Student: The target is a DUF7674 domain-containing protein from Chitinophaga: MINQYEVPALIEDTVPVLRKALHQFPAVFHIYETVTCLSNYTLQQLRERHYSRAMPCLQLAGRLYERGNAVVKSAIEAHFLPALSAIPVADAVNRIKLYSLIPASLYNQFIQQQLSGHTQINPQ

The starting nanobody, numbered sequentially along its chain, is: QLQLVESGGGLVQAGGSMRLSCAASRNISLAIIGWHRQAPGKQRELVAKIGGGTTDYADSVKGRFTISRDNTKNTVYLQMNSLKVEDTAVYYCAAFDVERGAAYWGQGTQVTVSS

In silico complex, binder last:
């Protein structure tokens, strides 16, 4: 199980370009700000359609959500998933591509954020 | 309105195989299709999804389950191999219509894996 103190190092290993940003504050004690750094970078790459750069970030967020403790899972739900929901993609082909990149571990939570008033009853 | 109908569930011995089908009432080329499952007393989980030229799987089923699509039949399949007792669940097909931002669910098919 991944704890919040491990997250800055995991982000740096996966996304070395964020090392400088994570060293601007005591990231091991600030899980929400740490995850926000990842989500902002991921959002930027997706807006610019840099899917090869965004994919490792999405996969890392998926691993953090699947294998993280309650604190890490909450940080992903609160600070990573909302950024993905806010991406303005006008055409359906690019939107289906974006949604197809969401890791399986995050997909249910992401889709719940995308639901409209036309959703069929969810079999719980 | 999109309708989804699952079929292929039933009773199977551990170690066995089973294929589920999800037939859609209209074209699903702009949808992400997923197979979800819900075991008694547990929350529903996504086990596999297909769309946008990609597939993805939950870790618990990787290497044992394969999702595929036949676009000529508007049908998505879940091939389940090396089945375990813990795979026992109601399996649901779900479609996320990316254009409308809406999700549609089938009524489910029971899969029971006996030891």
């Amino acid at each position: 199980m991944i704890n919040q103190y491990e997250v800055p190092a995991l982000i740096e290993d996966t996304v070395p370009v964020l090392r400088k940003a994570l060293h601007q504050f005591p990231a091991v004690f600030h899980i929400y700000e740490t995850v926000t750094c990842l989500s902002n970078y991921t959002l930027q790459q997706l807006r610019e359609r840099h899917y090869s750069r965004a994919m490792p970030c999405l996969q890392l967020a998926g691993r953090l959500y699947e294998r993280g403790n309650a604190v890490v899972k909450s940080a992903i739900e609160a600070h990573f998933l909302p950024a993905l929901s806010a991406i303005p993609v006008a055409d359906a082909v690019n939107r289906i591509k974006l949604y197809s990149l969401i890791p399986a571990s995050l997909y249910n939570q992401f889709i719940q954020q995308q639901l409209s008033g036309h959703t069929q009853i969810n079999p719980q | 309105q999109l309708q989804l109908v699952e079929s292929g569930g039933g009773l199977v011995q551990a170690g066995g195989s089973m294929r589920l089908s999800c037939a859609a009432s209209r074209n699903i080329s702009l949808a992400i299709i997923g197979w979800h499952r819900q075991a008694p007393g547990k929350q529903r989980e996504l086990v596999a999804k297909i769309g946008g030229g990609t597939t993805d799987y939950a870790d618990s089923v990787k290497g044992r389950f394969t999702i595929s699509r036949d676009n000529t039949k508007n049908t998505v399949y879940l091939q389940m191999n090396s089945l375990k007792v813990e795979d026992t669940a109601v399996y649901y097909c779900a479609a996320f219509d990316v254009e409308r931002g809406a999700a549609y669910w089938g009524q489910g098919t029971q899969v029971t894996v006996s030891s």

Tutor: Every structure here, and every verdict on whether binding rises, falls or holds, is computed rather than measured.

Student: The first trial changes the binder's A to G at position 58. Gain, loss or no change?

Tutor: No change is predicted, so the starting design remains the parent sequence. A58, in CDR2, only grazes target A104, and glycine makes no lasting contact. The methyl group seems dispensable.

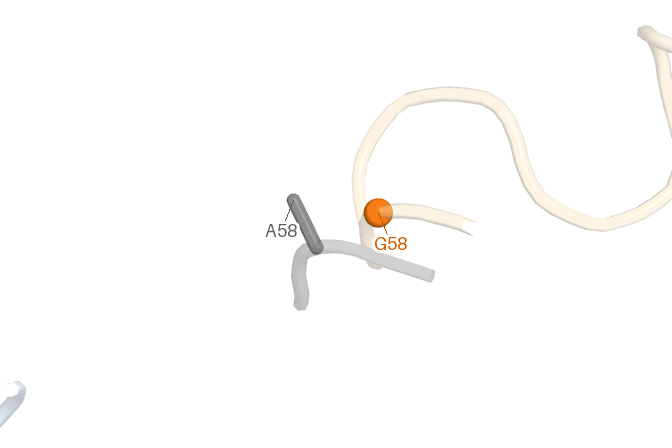
A to G at position 58, with old side chains gray, new ones orange and target residues blue, though none is near enough to appear here. Only one of the repeated predictions is pictured each time, with dashes for its possible hydrogen bonds; the description keeps to bonds found in a majority of the models.

Student: Would G to L at position 51, R to K at position 100 and Y to D at position 104 together alter binding?

Tutor: Yes, predicted binding is far weaker. G51 in CDR2 lightly brushes target S100, while the two CDR3 residues have no stable contact. The variant cannot be placed reliably on the target. Leucine may crowd a spot that suits glycine, but no single mutation can be blamed.

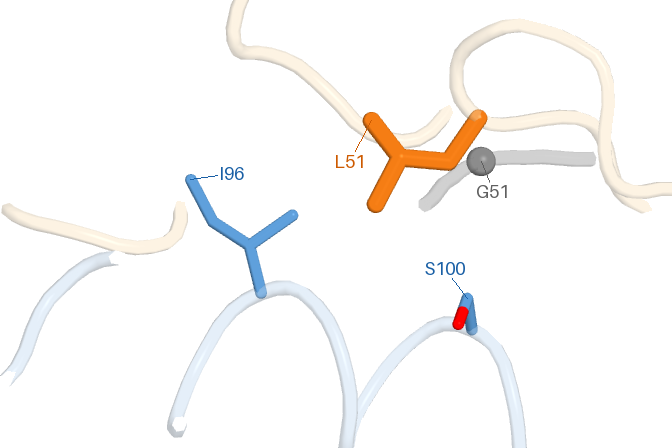
G to L at position 51, with target I96 and S100.

Student: Does the variant with Y to W at position 57 retain less affinity than the parent sequence?

Tutor: No, it is expected to retain about the same. Either aromatic ring at this CDR2 position only skims target A104, so the larger one adds no contact.

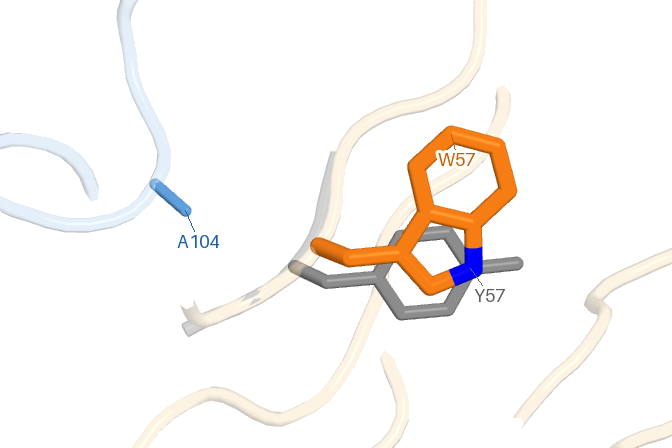
Y to W at position 57, with target A104.

Student: How would you characterise Y to T at position 104?

Tutor: Neutral: modelled binding is essentially unaltered. Neither residue engages the target consistently from this CDR3 position, which probably explains why the ring is not missed.

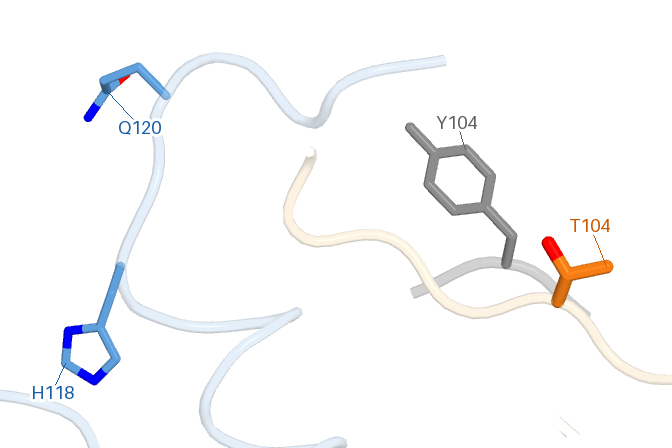
Y to T at position 104, with target H118 and Q120.

Student: Is E to I at position 99 an upgrade?

Tutor: No, more of a predicted sidegrade. Both side chains rest against target A92 from CDR3, suggesting that this contact needs no charge. Binder H36 loses its hydrogen bond to target N108 at no evident cost.

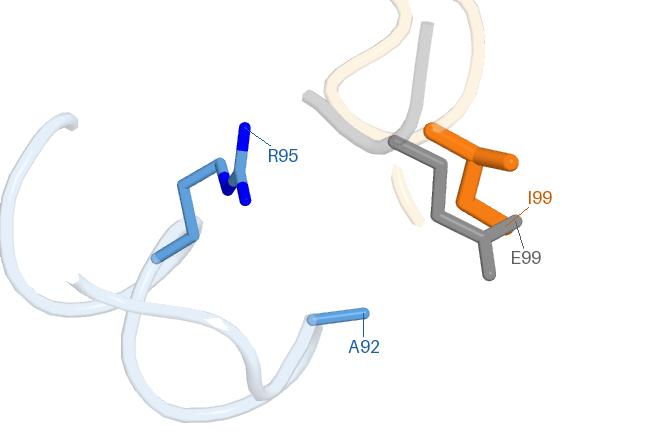
E to I at position 99, with target A92 and R95.

Student: Gain, loss or no change from L to V at position 30, K to N at position 49 and G to Q at position 101?

Tutor: A large predicted loss, with no dependable bound structure. In the parent sequence, L30 meets target A92, and G101 lies at the edge of target Q114 and L115. Binder K49 hydrogen-bonds to the backbone of target S100 and I102 and leans on Y107. Asparagine may be too short for that job, though this trial does not separate the mutations.

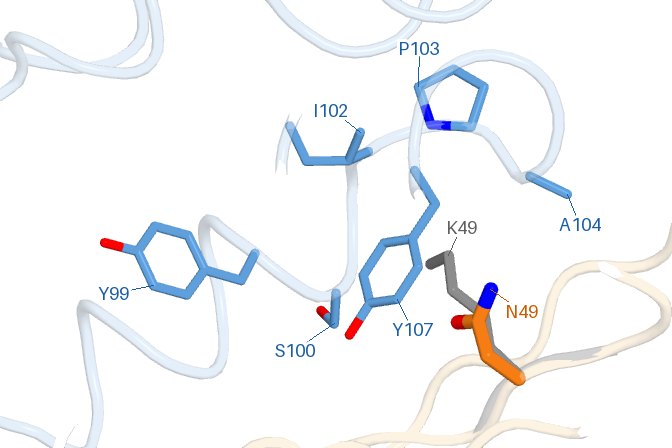
K to N at position 49, overlaid on the earlier design's pose, with target Y99, S100, I102 and Y107.

Student: Would T to R at position 54 make the binder hold the target any differently?

Tutor: Yes, more strongly in the prediction, and this variant becomes the parent sequence. T54 in CDR2 hydrogen-bonds to the backbone of target S100. Arginine keeps that bond and also lies against target M55, S100 and L101, so the benefit plausibly comes from its longer reach.

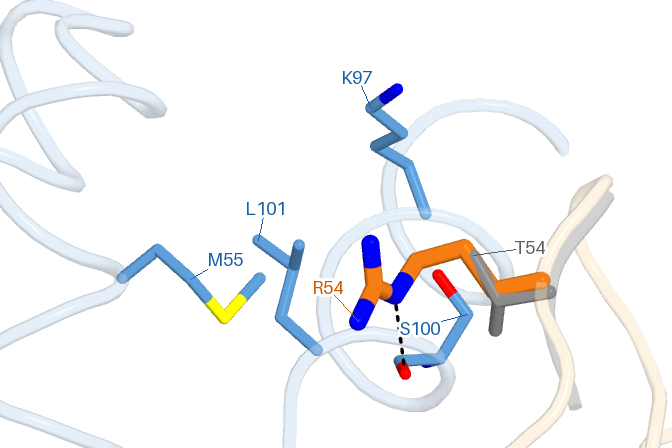
T to R at position 54, with target M55, K97, S100 and L101.

Student: Does G to I at position 101 leave less affinity?

Tutor: No, predicted affinity rises, and the mutation is carried forward. Glycine in CDR3 hardly reaches target L115 and H118, whereas isoleucine settles against target S85 and Y99. Added hydrophobic surface probably helps, but the whole binder also shifts. Its R44 and L46 gain backbone hydrogen bonds to target N108, while its D59 loses a salt bridge with target R67, so the cause may not be purely local.

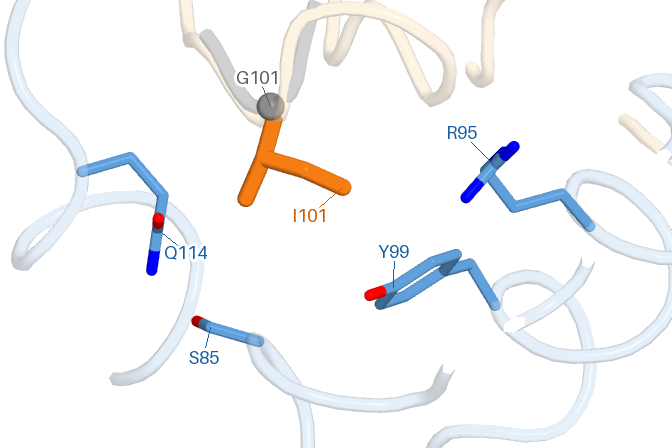
G to I at position 101, with the old binder overlaid on the new pose beside target S85, R95, Y99 and Q114.

Student: What is the effect of I to L at position 32, G to M at position 52 and Y to W at position 104?

Tutor: Unfavourable: predicted binding suffers. L32 in CDR1 keeps isoleucine's contacts with target Y99, S100 and Y107. M52 reaches target V93 and I96, where glycine made only glancing contact, and W104 stays marginal near target H118. These contacts do not explain the decline.

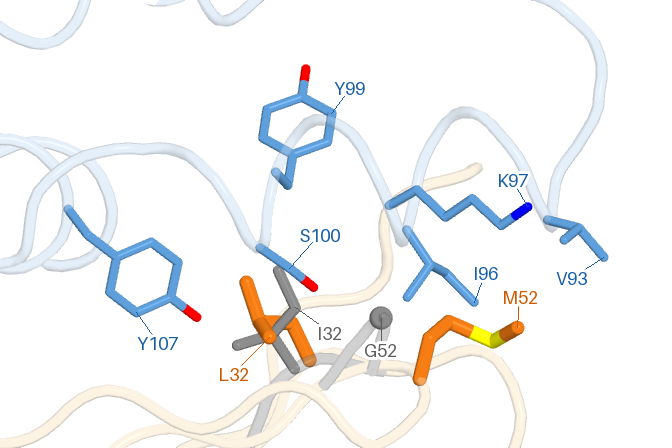
I to L at position 32 and G to M at position 52, with target V93, I96, Y99, S100 and Y107.

Student: Is S to D at position 29 an upgrade?

Tutor: No, a computed sidegrade, so the parent sequence stands. Both residues sit in CDR1 at the fringe of target I96, and the new charge finds no partner. Binder I101 loses contact with target S85 without apparent penalty.

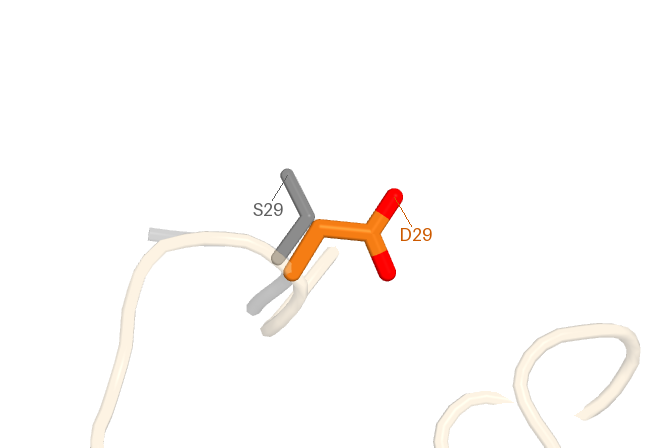
S to D at position 29, with no target residue near enough to draw.

Student: Gain, loss or no change from I to D at position 32, V to M at position 98 and Y to H at position 104?

Tutor: A large loss is predicted. D32 hydrogen-bonds to target Y107 but gives up isoleucine's packing against Y99 and S100. M98 keeps valine's neighbours, target R95, I96 and Y99, but loses the backbone hydrogen bond to R95. Binder position 104 loses its faint contacts, and the pose moves. Burying a charge in place of a hydrophobic group is a plausible cost, though it is not isolated here.

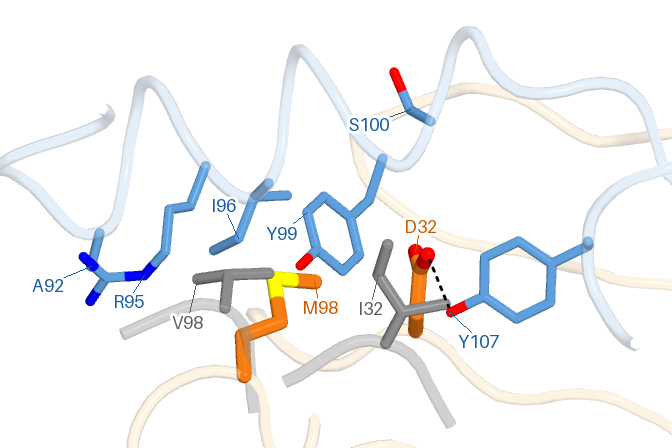
V to M at position 98 and I to D at position 32, with target R95, I96, Y99, S100 and Y107.

Student: Would K to T at position 49, I to L at position 101 and Y to K at position 104 change binding?

Tutor: Yes, it is expected to be far weaker, and no trustworthy pose emerges. Binder Y104 is peripheral, but I101 meets target S85 and Y99, and K49 bonds to the target backbone. Losing lysine is again a suspect, although the other mutations may contribute.

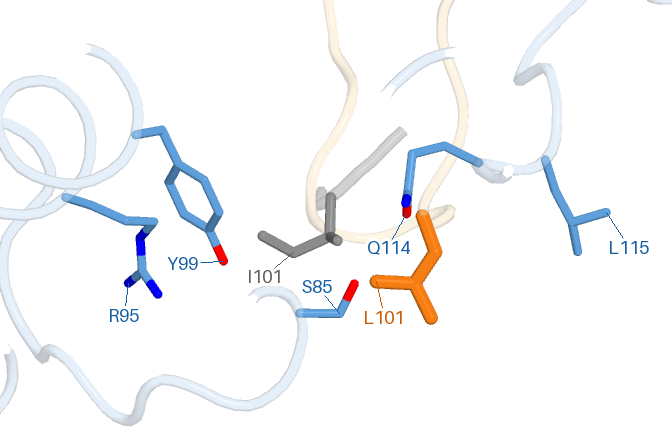
I to L at position 101, overlaid on the earlier design's pose, with target S85, R95, Y99, Q114 and L115.

Student: Does the variant with V to A at position 98 retain less affinity?

Tutor: No, its computed affinity is about the same, and valine stays. Although the binder repositions, alanine still contacts target R95, I96 and Y99 and keeps the hydrogen bond to R95. That bond uses the binder's backbone, which may be why a smaller side chain suffices.

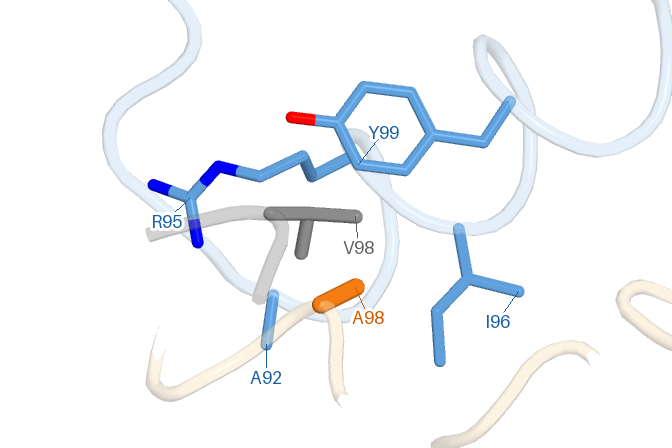
V to A at position 98, with target A92, R95, I96 and Y99.

Student: How would you characterise A to S at position 103?

Tutor: Favourable: predicted binding improves, and serine joins the parent sequence. Local contacts do not explain it, since alanine in CDR3 sits against target I111 while serine only brushes I111 and L115. The benefit may come from a shifted pose, in which binder D56 hydrogen-bonds to the backbone of target A104 and binder D59 regains its salt bridge with target R67. In exchange, binder R44 and L46 lose their bonds to target N108.

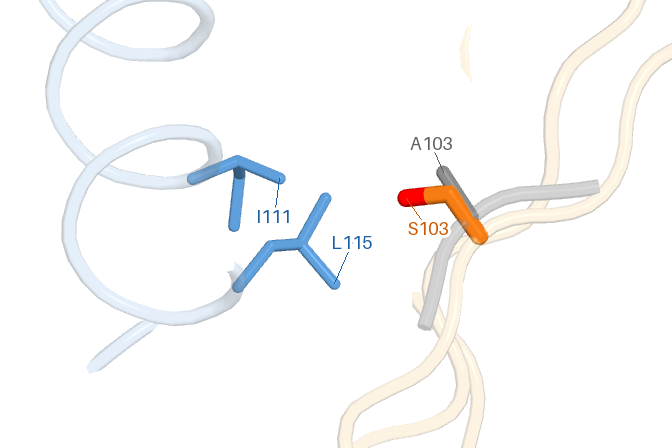
A to S at position 103, with the old binder overlaid on the new pose beside target I111 and L115.

Student: Is combining S to D at position 29, G to D at position 52 and R to G at position 54 an upgrade?

Tutor: Yes, a predicted upgrade, and all three are carried forward. D52 presses against target I96 and forms a backbone hydrogen bond with target S100, both of which glycine only grazed. Binder L30 also gains contact with target I96. D29 remains peripheral, and G54 gives up arginine's packing against target S100 and L101. The closer fit at position 52 may outweigh that loss, but the credit belongs to the set.

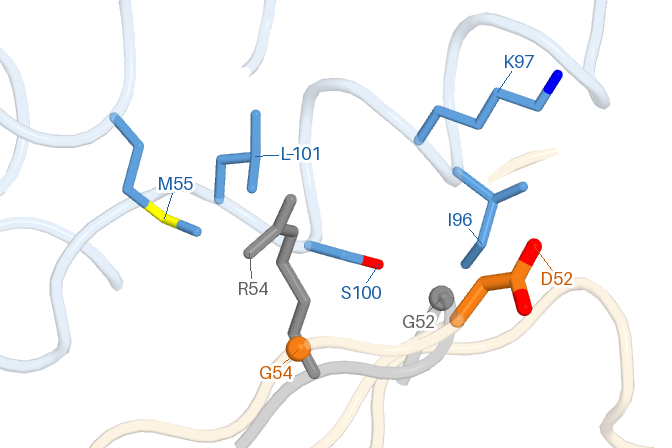
G to D at position 52 and R to G at position 54, with target M55, I96, K97, S100 and L101.

Student: Gain, loss or no change from K to L at position 49?

Tutor: A large predicted loss, leaving no credible bound arrangement. This time the lysine is changed alone. Leucine is hydrophobic, like the lysine stem that lies on target Y107, but it has no amino group to donate hydrogen bonds to the backbone of target S100 and I102. Those bonds, at the end of a helix, appear to anchor the binder, which also fits the trials containing asparagine or threonine here.

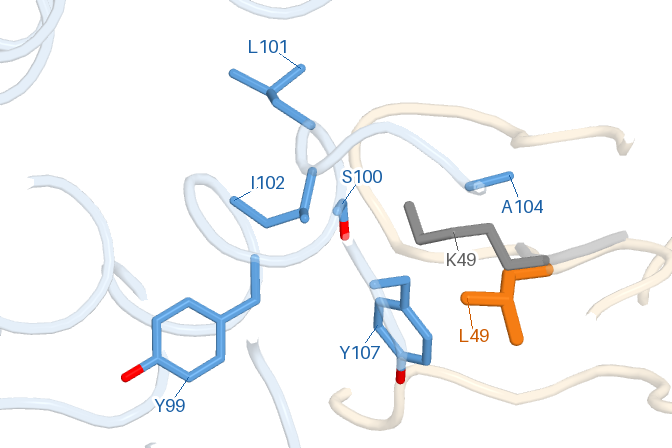
K to L at position 49, overlaid on the earlier design's pose, with target Y99, S100, I102 and Y107.

Student: Would L to F at position 30 make any difference to binding?

Tutor: No, essentially none is predicted. Leucine in CDR1 already covers target A92 and I96. Phenylalanine adds target V93 without clear benefit, so this nonpolar patch seems to accept either.

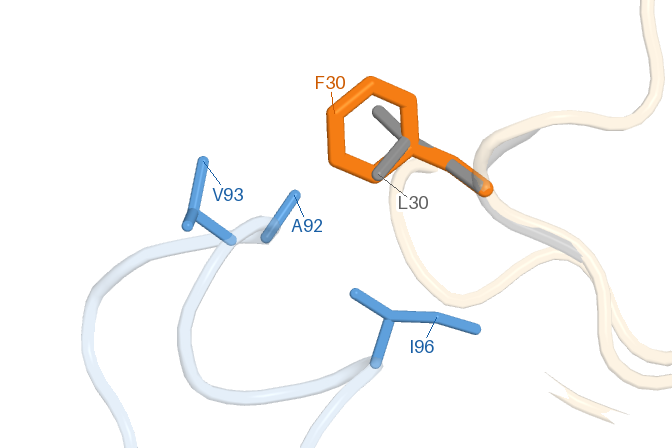
L to F at position 30, with target A92, V93 and I96.

Student: Does D to Y at position 52 leave less affinity than the parent sequence has?

Tutor: No, modelled affinity holds about level, and aspartate stays. Tyrosine preserves the packing against target I96 and the backbone hydrogen bond with S100, and also reaches target K97. Such different residues faring alike suggests that the negative charge is not essential.

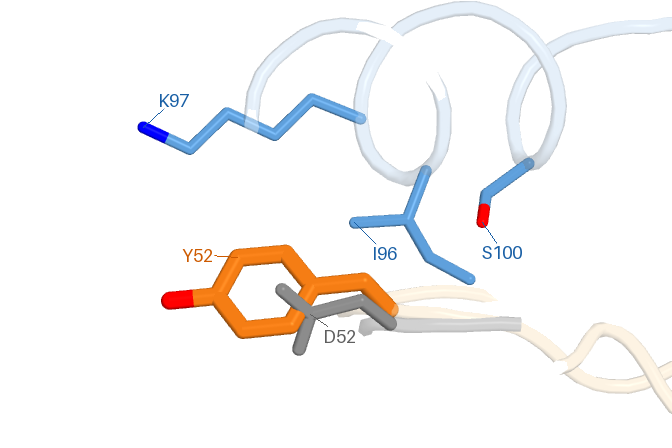
D to Y at position 52, with target I96, K97 and S100.

Student: What is the effect of S to P at position 103?

Tutor: Strongly unfavourable: predicted binding suffers badly. Serine only skirts target I111 and L115, and proline still skirts L115. Farther away, however, binder L30 loses target A92 and I96, and binder I32 trades target Y107 for S100. Proline restricts the backbone and lacks an amide hydrogen, so it may distort the base of CDR3 and unsettle CDR1.

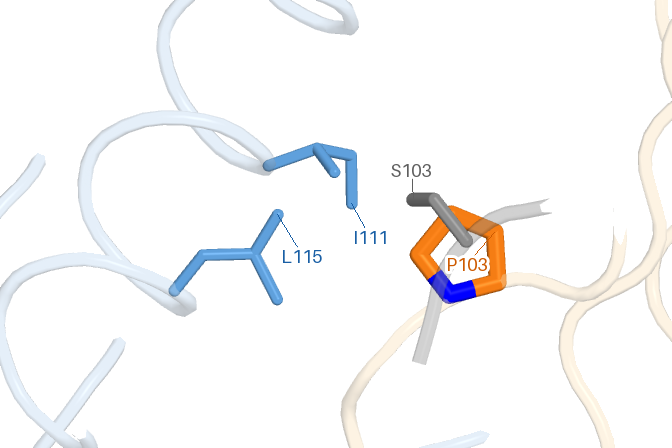
S to P at position 103, with target I111 and L115.

Student: Which design ranks best overall?

Tutor: It is the one carrying D29, D52, G54, I101 and S103: QLQLVESGGGLVQAGGSMRLSCAASRNIDLAIIGWHRQAPGKQRELVAKIGDGGTDYADSVKGRFTISRDNTKNTVYLQMNSLKVEDTAVYYCAAFDVERIASYWGQGTQVTVSS

It is predicted to bind far better than the start, and its interface is modelled with confidence.

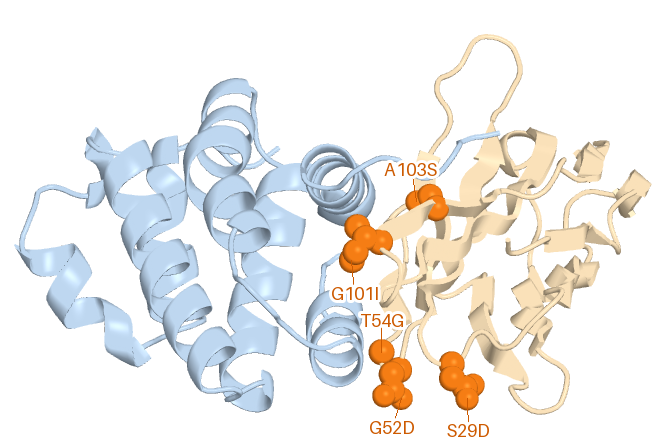
The whole final complex, with the target pale blue, the binder pale orange and side chains that differ from the start as orange spheres.

Student: What does this target want from a binder?

Tutor: The predictions most clearly favour lysine at binder position 49, bonding to the backbone of target S100 and I102 and resting on Y107. Around it they favour nonpolar side chains against the target's helices. Leucine or phenylalanine at position 30 covers target A92 and I96, and I32 meets target I96, Y99 and Y107. Binder L46 lies on target A104 and Y107, and binder F96 on target Y99, I111 and L115, though neither is varied. Valine or alanine at position 98 keeps the backbone bond to target R95, and isoleucine is preferred to glycine at position 101.

Aspartate and tyrosine both suit position 52. Serine is favoured at position 103, in a pose where binder D56 and D59 make polar contacts with target A104 and R67. Binder positions 29, 57, 58, 99 and 104 tolerate the single mutations tried, without gain. The predictions argue against replacing K49 or placing proline at position 103. Less certainly, because the evidence comes from combined mutations, they also discourage a charge at position 32 and bulk at position 51.